Interviewer: The target is isoform IIb of profilin-2: MAGWQSYVDNLMCDGCCQEAAIVGYCDAKYVWAATAGGVFQSITPIEIDMIVGKDREGFFTNGLTLGAKKCSVIRDSLYVDGDCTMDIRTKSQGGEPTYNVAVGRAGRALVIVMGKEGVHGGTLNKKAYELALYLRRSDV

The starting nanobody, numbered sequentially like the target, is: EVQLVESGGGLVQPGRSLTLSCAASGFDIYLFEAGWYRQAPGKQRELVAAILLSMIRYADSVKGRFTISRDNAKNSIYLQMNSLRPEDTALYYCAASHGARGLDYWGQGTQVTVSS

Co-folded model of the target and the binder:
Amino acid sequence: MAGWQSYVDNLMCDGCCQEAAIVGYCDAKYVWAATAGGVFQSITPIEIDMIVGKDREGFFTNGLTLGAKKCSVIRDSLYVDGDCTMDIRTKSQGGEPTYNVAVGRAGRALVIVMGKEGVHGGTLNKKAYELALYLRRSDV
Amino acid sequence: EVQLVESGGGLVQPGRSLTLSCAASGFDIYLFEAGWYRQAPGKQRELVAAILLSMIRYADSVKGRFTISRDNAKNSIYLQMNSLRPEDTALYYCAASHGARGLDYWGQGTQVTVSS
Repeated sequence: MAGWQSYVDNLMCDGCCQEAAIVGYCDAKYVWAATAGGVFQSITPIEIDMIVGKDREGFFTNGLTLGAKKCSVIRDSLYVDGDCTMDIRTKSQGGEPTYNVAVGRAGRALVIVMGKEGVHGGTLNKKAYELALYLRRSDV
Repeated sequence: EVQLVESGGGLVQPGRSLTLSCAASGFDIYLFEAGWYRQAPGKQRELVAAILLSMIRYADSVKGRFTISRDNAKNSIYLQMNSLRPEDTALYYCAASHGARGLDYWGQGTQVTVSS
């Protein structure tokens, strides 16, 4: 667990993200590391199951949550070989900005990033994709 | 055998530049988070700069003055230190870590002394 924080720090270091997390989705189904003080540190096993579950349709209608933050799913390629990413956007509550979120799937873990206001979803997708690919090549 | 070998340390005057090199053997440095740490007498070891994939981090105290780079063909990382100050005096270590595998490799360190 402690070694996973370095990956979160690396995702955060260019200033594009307001928070990032590494989240297990197999036997160790919980947050391995996350930016302190954000919502990702509170992601639950039920929320993880919604992300990785076999039903790839319901979340387009019903949304999903990340640490109880309500989100819309924009694009799902989580199980598409050569991609393994998902694009998500937070829902506004009380007039706050929406933020783009990207998920990258490695073999046992998810890379999740939330951008600051105005950060393009494609930028976040690339970050999640590249680290997830790296972790998959490291047997994670 | 895993090895990290630093070189390039020395005595330099304030305001001058120095380049540290670290050659890795026994593993592919590109697959690790590789970086430079330093420890001054009486102080804790601190991160100076690190590189993982295309992601680069710097300590605030060195931003704009130091540049880390990696040469995959030479299996090496470098630290270009410009505008050196007396407070940069420290033993500089090359390190490589793989968080997913719980691996940490460290060099022996190279001394940098900045003084008149």

Designer: The structures, and whether a mutation strengthens, weakens or preserves binding, are computed rather than measured.

Interviewer: What does Ala100→Pro do in the nanobody's CDR3?

Designer: It is predicted to impair binding severely. Ala100 rests against target Trp4, and its backbone hydrogen-bonds to target Tyr7. With proline, no reliable binding arrangement emerges, perhaps because its ring restricts the backbone and removes the amide hydrogen.

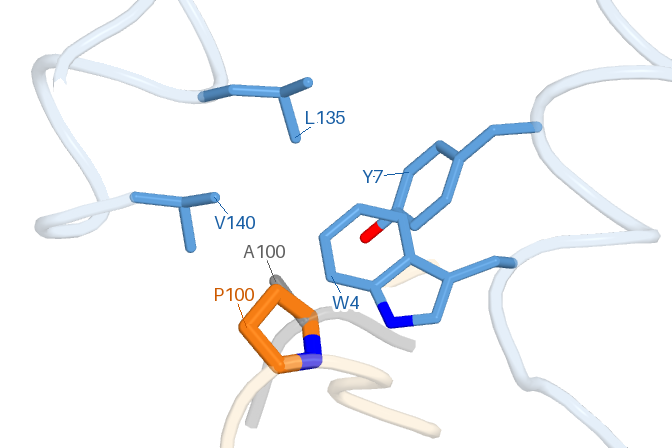
Ala100→Pro beside target Trp4 and Tyr7, with the old side chain gray, the new one orange and target residues blue. Throughout, dashed lines are the polar contacts of just the one model drawn; only those that persist from model to model count as bonds in the text.

Interviewer: And Ala100→Pro with Arg57→His in CDR2?

Designer: Predicted affinity again decreases sharply, and the complex is uncertain. Arg57 reaches target Asp9, Asn10 and Cys13, which a shorter histidine may not, but proline alone could explain the result.

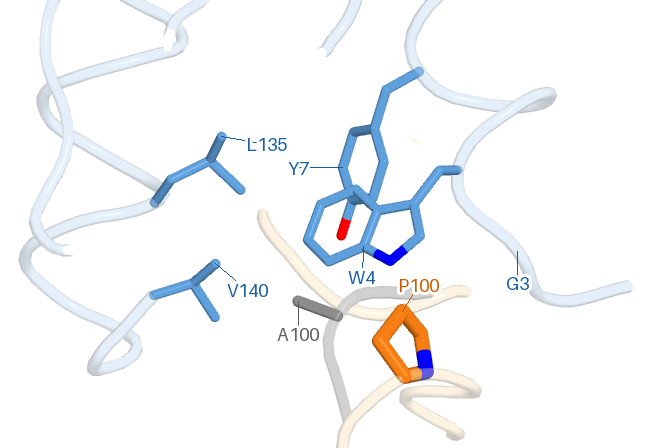
Ala100→Pro near target Gly3, Trp4 and Tyr7.

Interviewer: What about Leu53→Tyr in CDR2 with Arg101→Lys in CDR3?

Designer: That is expected to hurt badly. Leu53 lies against target Leu131 and Tyr134, while Arg101 forms a salt bridge with target Asp139. The variant cannot be placed reliably, and either tyrosine's bulk or lysine's shorter reach might be responsible.

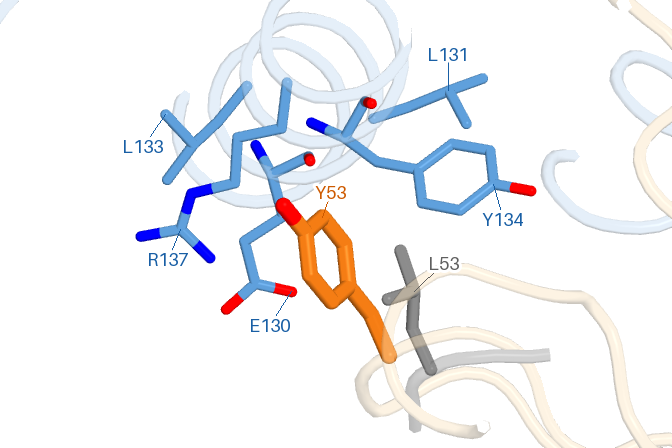
Leu53→Tyr near target Glu130, Leu131 and Tyr134.

Interviewer: And Arg101→Gln alone?

Designer: Predicted affinity decreases, with no dependable placement. Neutral glutamine cannot form the salt bridge to target Asp139, suggesting that the charge is useful.

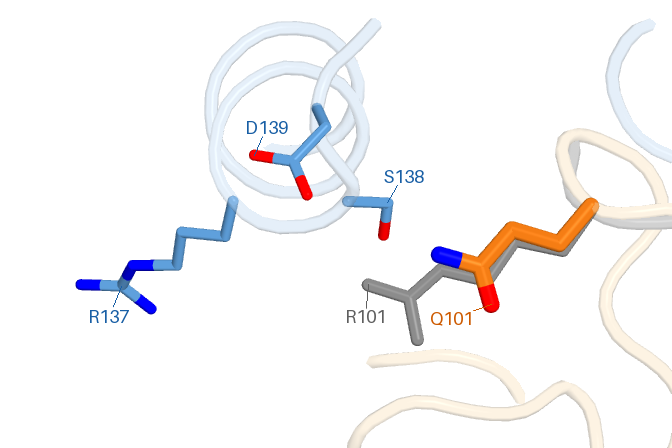
Arg101→Gln near target Ser138 and Asp139.

Interviewer: How does Gly99→Asp in CDR3 fare?

Designer: It is predicted to impair binding greatly, so the starting design remains the baseline. Gly99's backbone hydrogen-bonds to target Tyr7. The variant's placement is unclear, but a charged group may be costly to bury so near that ring.

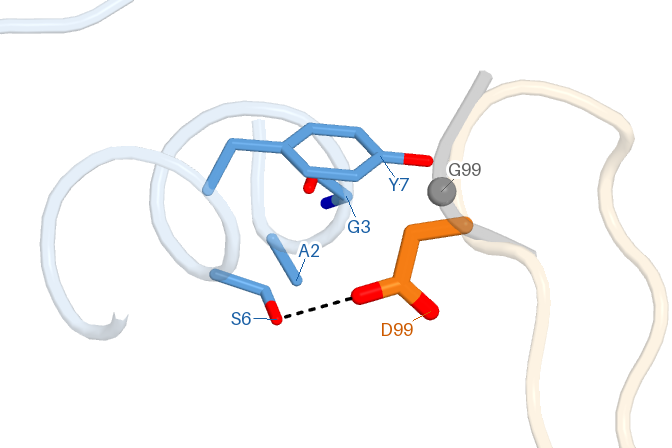
Gly99→Asp near target Gly3, Ser6 and Tyr7.

Interviewer: What about Gly99→Ala with Ala34→Gly in CDR1?

Designer: This pair is expected to help and becomes the baseline. Where Gly99 offers a backbone hydrogen bond, Ala99 nestles against target Gly3 and Tyr7. Its methyl group may fill a small gap or steady the loop. Binder position 34 makes no lasting contact before or after, but could contribute indirectly.

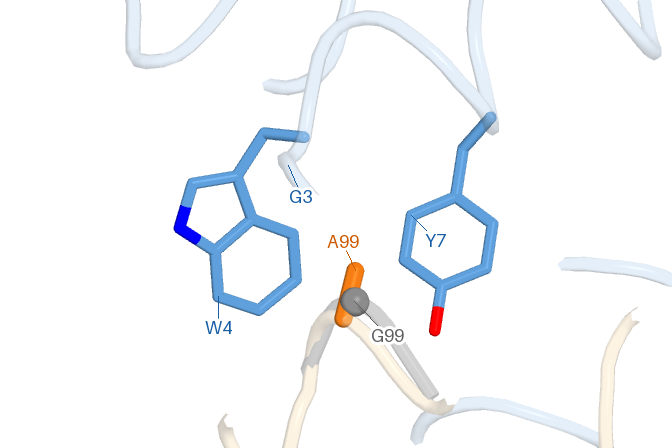
Gly99→Ala beside target Gly3, Trp4 and Tyr7.

Interviewer: From there, what do Arg57→Lys and Ala99→Gly do?

Designer: Predicted affinity decreases steeply. In the baseline, Arg57 hydrogen-bonds to target Ser6 and Asn10, and lysine has fewer groups for such bonds. Glycine also removes the methyl beside target Tyr7. The variant has no trustworthy pose, and the two effects cannot be separated.

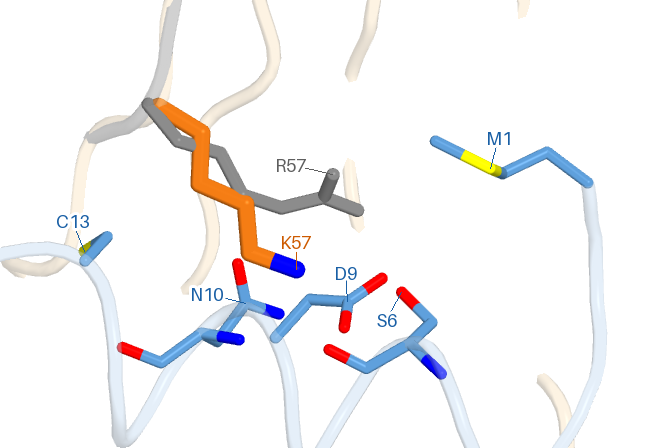
Arg57→Lys, overlaid on the earlier design's pose, near target Ser6, Asp9 and Asn10.

Interviewer: And Met55→Phe in CDR2?

Designer: It is predicted to improve binding and is carried forward. In the baseline, Met55 touches only target Asn10, whereas phenylalanine also reaches Leu11 and Leu131. Its broad ring plausibly suits this hydrophobic patch spanning two helices. Elsewhere, binder Ser54 gains a hydrogen bond to target Glu130 and binder Ser97 meets target Met1, while binder Leu52 leaves target Asn10.

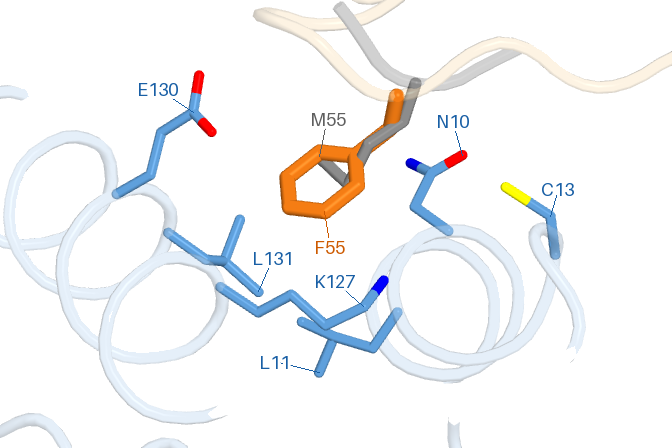
Met55→Phe near target Asn10, Leu11 and Leu131.

Interviewer: What happens with Leu53→Val?

Designer: It is expected to hurt. Leucine touches target Glu130, Leu131 and Tyr134, but the shorter valine retains only Tyr134. Binder Tyr37 and Ser97 also lose touch with target Met1, so reduced packing is a likely cause.

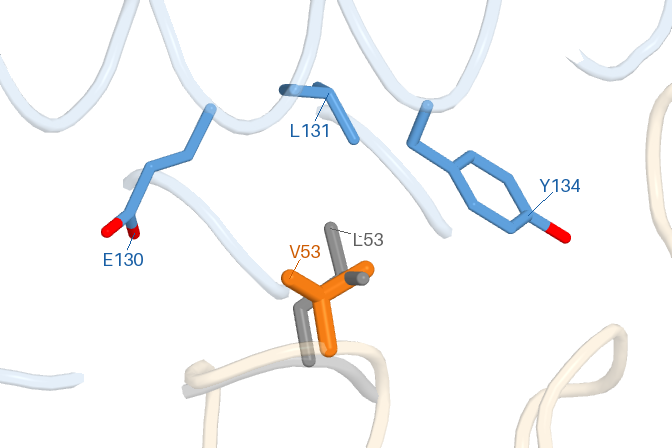
Leu53→Val beside target Glu130, Leu131 and Tyr134.

Interviewer: And Leu53→Val with Glu33→Leu in CDR1?

Designer: Predicted affinity increases, and both mutations join the baseline. Binder position 33 trades a hydrogen bond to target Asn10 for packing against Ser6 and Tyr7, while Val53 reaches target Glu130 and Tyr134. The backbones of binder Phe32 and Ala50 gain hydrogen bonds to target Tyr134 and Asn10 respectively, although CDR3 loses some of its own. Since valine alone is unfavorable, Leu33 probably drives the gain, perhaps by replacing a partly buried charge with a nonpolar surface.

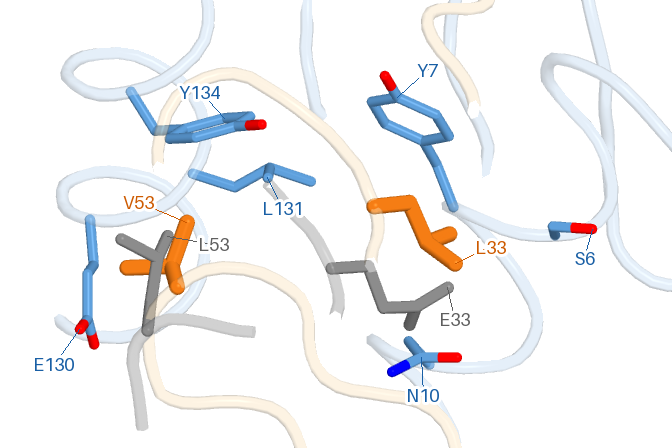
Glu33→Leu and Leu53→Val with target Ser6, Tyr7, Glu130 and Tyr134.

Interviewer: How about Leu31→Ile in CDR1 with Ile56→Arg in CDR2?

Designer: Together they are predicted to impair binding. Ile31 keeps the backbone hydrogen bond to target Tyr134 but loses leucine's contact with target Arg137. Either residue at binder position 56 only grazes the target. Binder Val53 and Phe55 also lose packing, suggesting a looser fit against the helix bearing target Glu130.

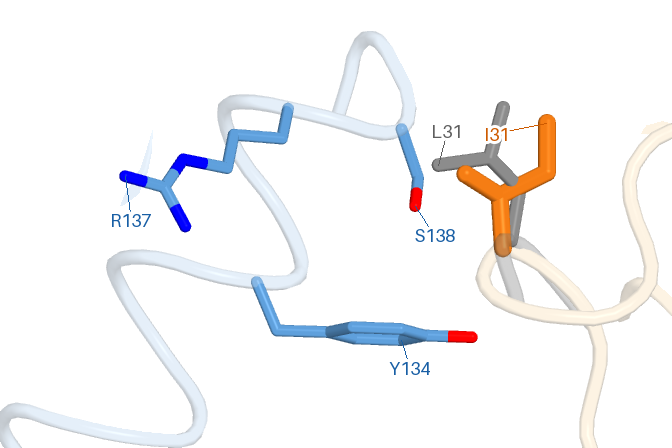
Leu31→Ile near target Tyr134 and Arg137.

Interviewer: What do Val53→Asn and Arg57→Ser do?

Designer: They are expected to hurt greatly, and no convincing complex emerges. Asparagine puts a polar group where valine meets target Tyr134. Serine lacks the charge for Arg57's salt bridge to target Asp9, and probably the reach for its hydrogen bond to Asn10. Either could matter.

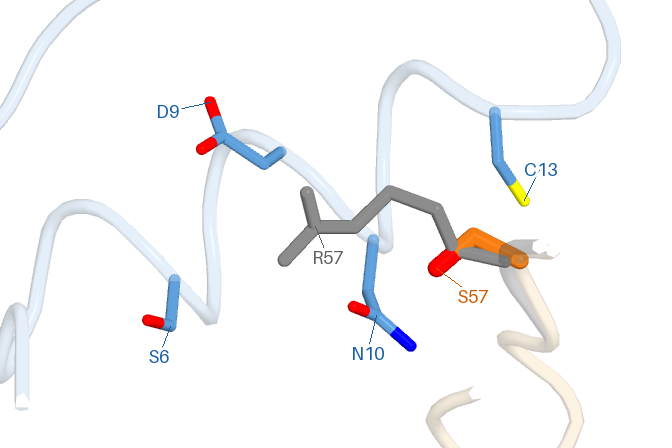
Arg57→Ser, overlaid on the earlier design's pose, near target Asp9, Asn10 and Cys13.

Interviewer: And Phe55→Met with Ala99→Gly?

Designer: Predicted affinity decreases sharply, leaving the placement uncertain. In this baseline, Phe55 spans both target helices and Ala99 fits against target Gly3, Trp4 and Tyr7. Reverting both probably weakens two patches at once.

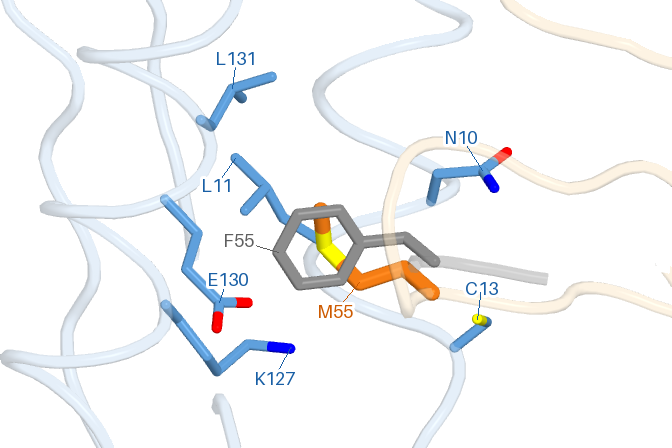
Phe55→Met near target Leu11, Lys127 and Leu131.

Interviewer: What does Arg57→Lys do by itself?

Designer: It is predicted to impair binding. Lysine keeps the salt bridge to target Asp9 and the contact with Cys13, but loses the hydrogen bond to Asn10. Binder Val53 and Phe55 also slip off target Glu130. Positive charge alone seems insufficient to replace arginine's branched, hydrogen-bonding tip.

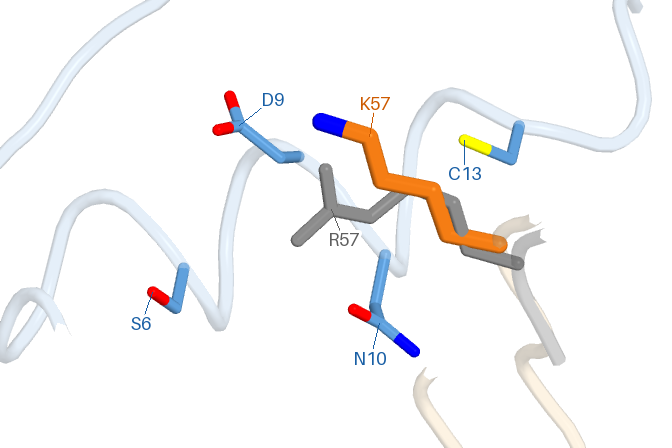
Arg57→Lys beside target Asp9, Asn10 and Cys13.

Interviewer: How does Phe55→Met fare with His98→Asn in CDR3?

Designer: Predicted affinity decreases. Methionine retains target Asn10, Leu11 and Leu131 but misses Lys127 and Glu130. His98 hydrogen-bonds to the backbone of target Ser138, which asparagine merely brushes. Both losses may contribute.

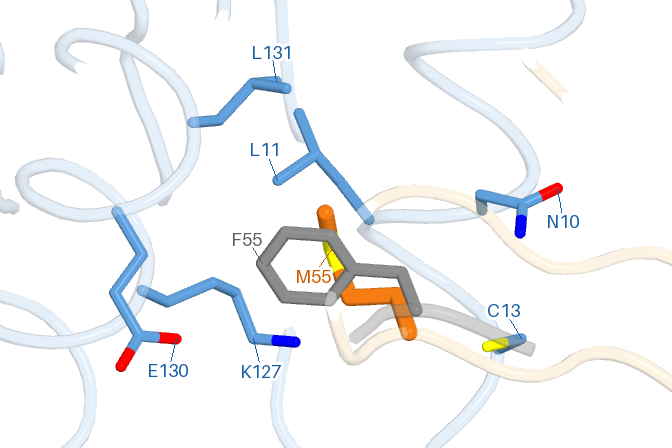
Phe55→Met with target Asn10, Lys127 and Glu130.

Interviewer: And Phe32→Ile in CDR1?

Designer: That is expected to hurt severely. The backbone hydrogen bond to target Tyr134 survives, so direct contacts do not explain it. Binder Val53 and Phe55 lose target Glu130, and binder Arg57 loses its bond to target Asn10, hinting that the ring supports the shape of the binding loops.

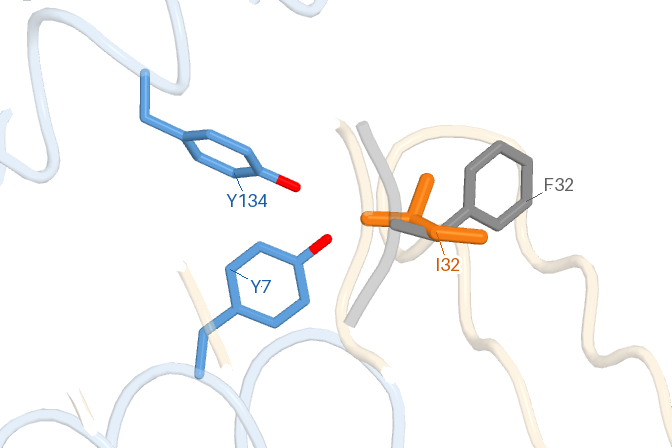
Phe32→Ile near target Tyr7 and Tyr134.

Interviewer: What about Leu33→Ile with Val53→Leu?

Designer: Predicted affinity is essentially unchanged, so the baseline stays. Ile33 still meets target Ser6 and Tyr7, and Leu53 meets target Glu130 and Tyr134. Binder Ser54 and Phe55 lose some contacts, yet these similar nonpolar side chains appear tolerated as a pair.

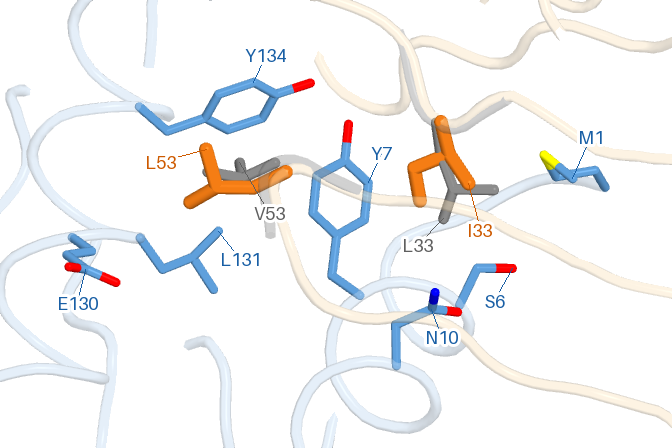
Leu33→Ile and Val53→Leu with target Ser6, Tyr7, Glu130 and Tyr134.

Interviewer: Which design comes out best overall?

Designer: The one carrying Glu33→Leu, Ala34→Gly, Leu53→Val, Met55→Phe and Gly99→Ala. It is predicted to bind far better than the start, with a confidently modelled interface.

Its sequence is: EVQLVESGGGLVQPGRSLTLSCAASGFDIYLFLGGWYRQAPGKQRELVAAILVSFIRYADSVKGRFTISRDNAKNSIYLQMNSLRPEDTALYYCAASHAARGLDYWGQGTQVTVSS

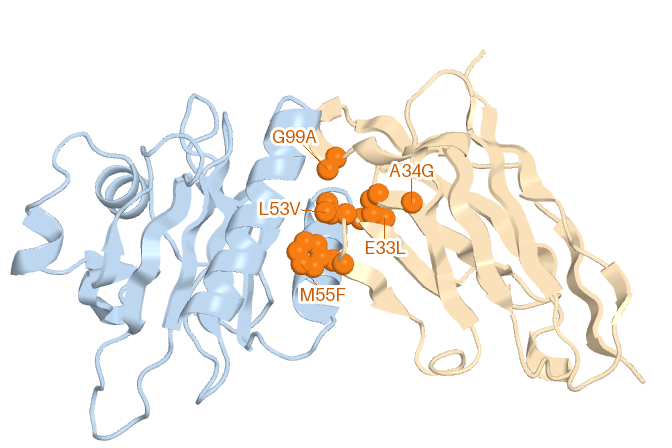
The final complex, with the target pale blue, the binder pale orange and side chains that differ from the start as orange spheres.

Interviewer: What does this target want from a binder?

Designer: The predictions favor nonpolar packing across two target helices, one bearing Tyr7, Asn10 and Leu11, the other Glu130, Leu131 and Tyr134. On the binder, that means phenylalanine at 55 to span them and aliphatic residues at 33 and 53, either leucine with valine or isoleucine with leucine. Small alanines at 99 and 100 suit the surface around target Trp4, though the gain with Ala99 comes paired with Gly34.

Around that core, they favor binder Arg57 for target Asp9 and Asn10, and binder Arg101 for target Asp139. The binder's Phe32 appears important, probably as structural support, with weaker evidence for keeping its Leu31 and His98.

They disfavor proline at binder position 100, aspartate at 99, isoleucine at 32, glutamine at 101 and even lysine at 57. Tyrosine and asparagine at 53 are also suspect, although each appears only alongside another mutation.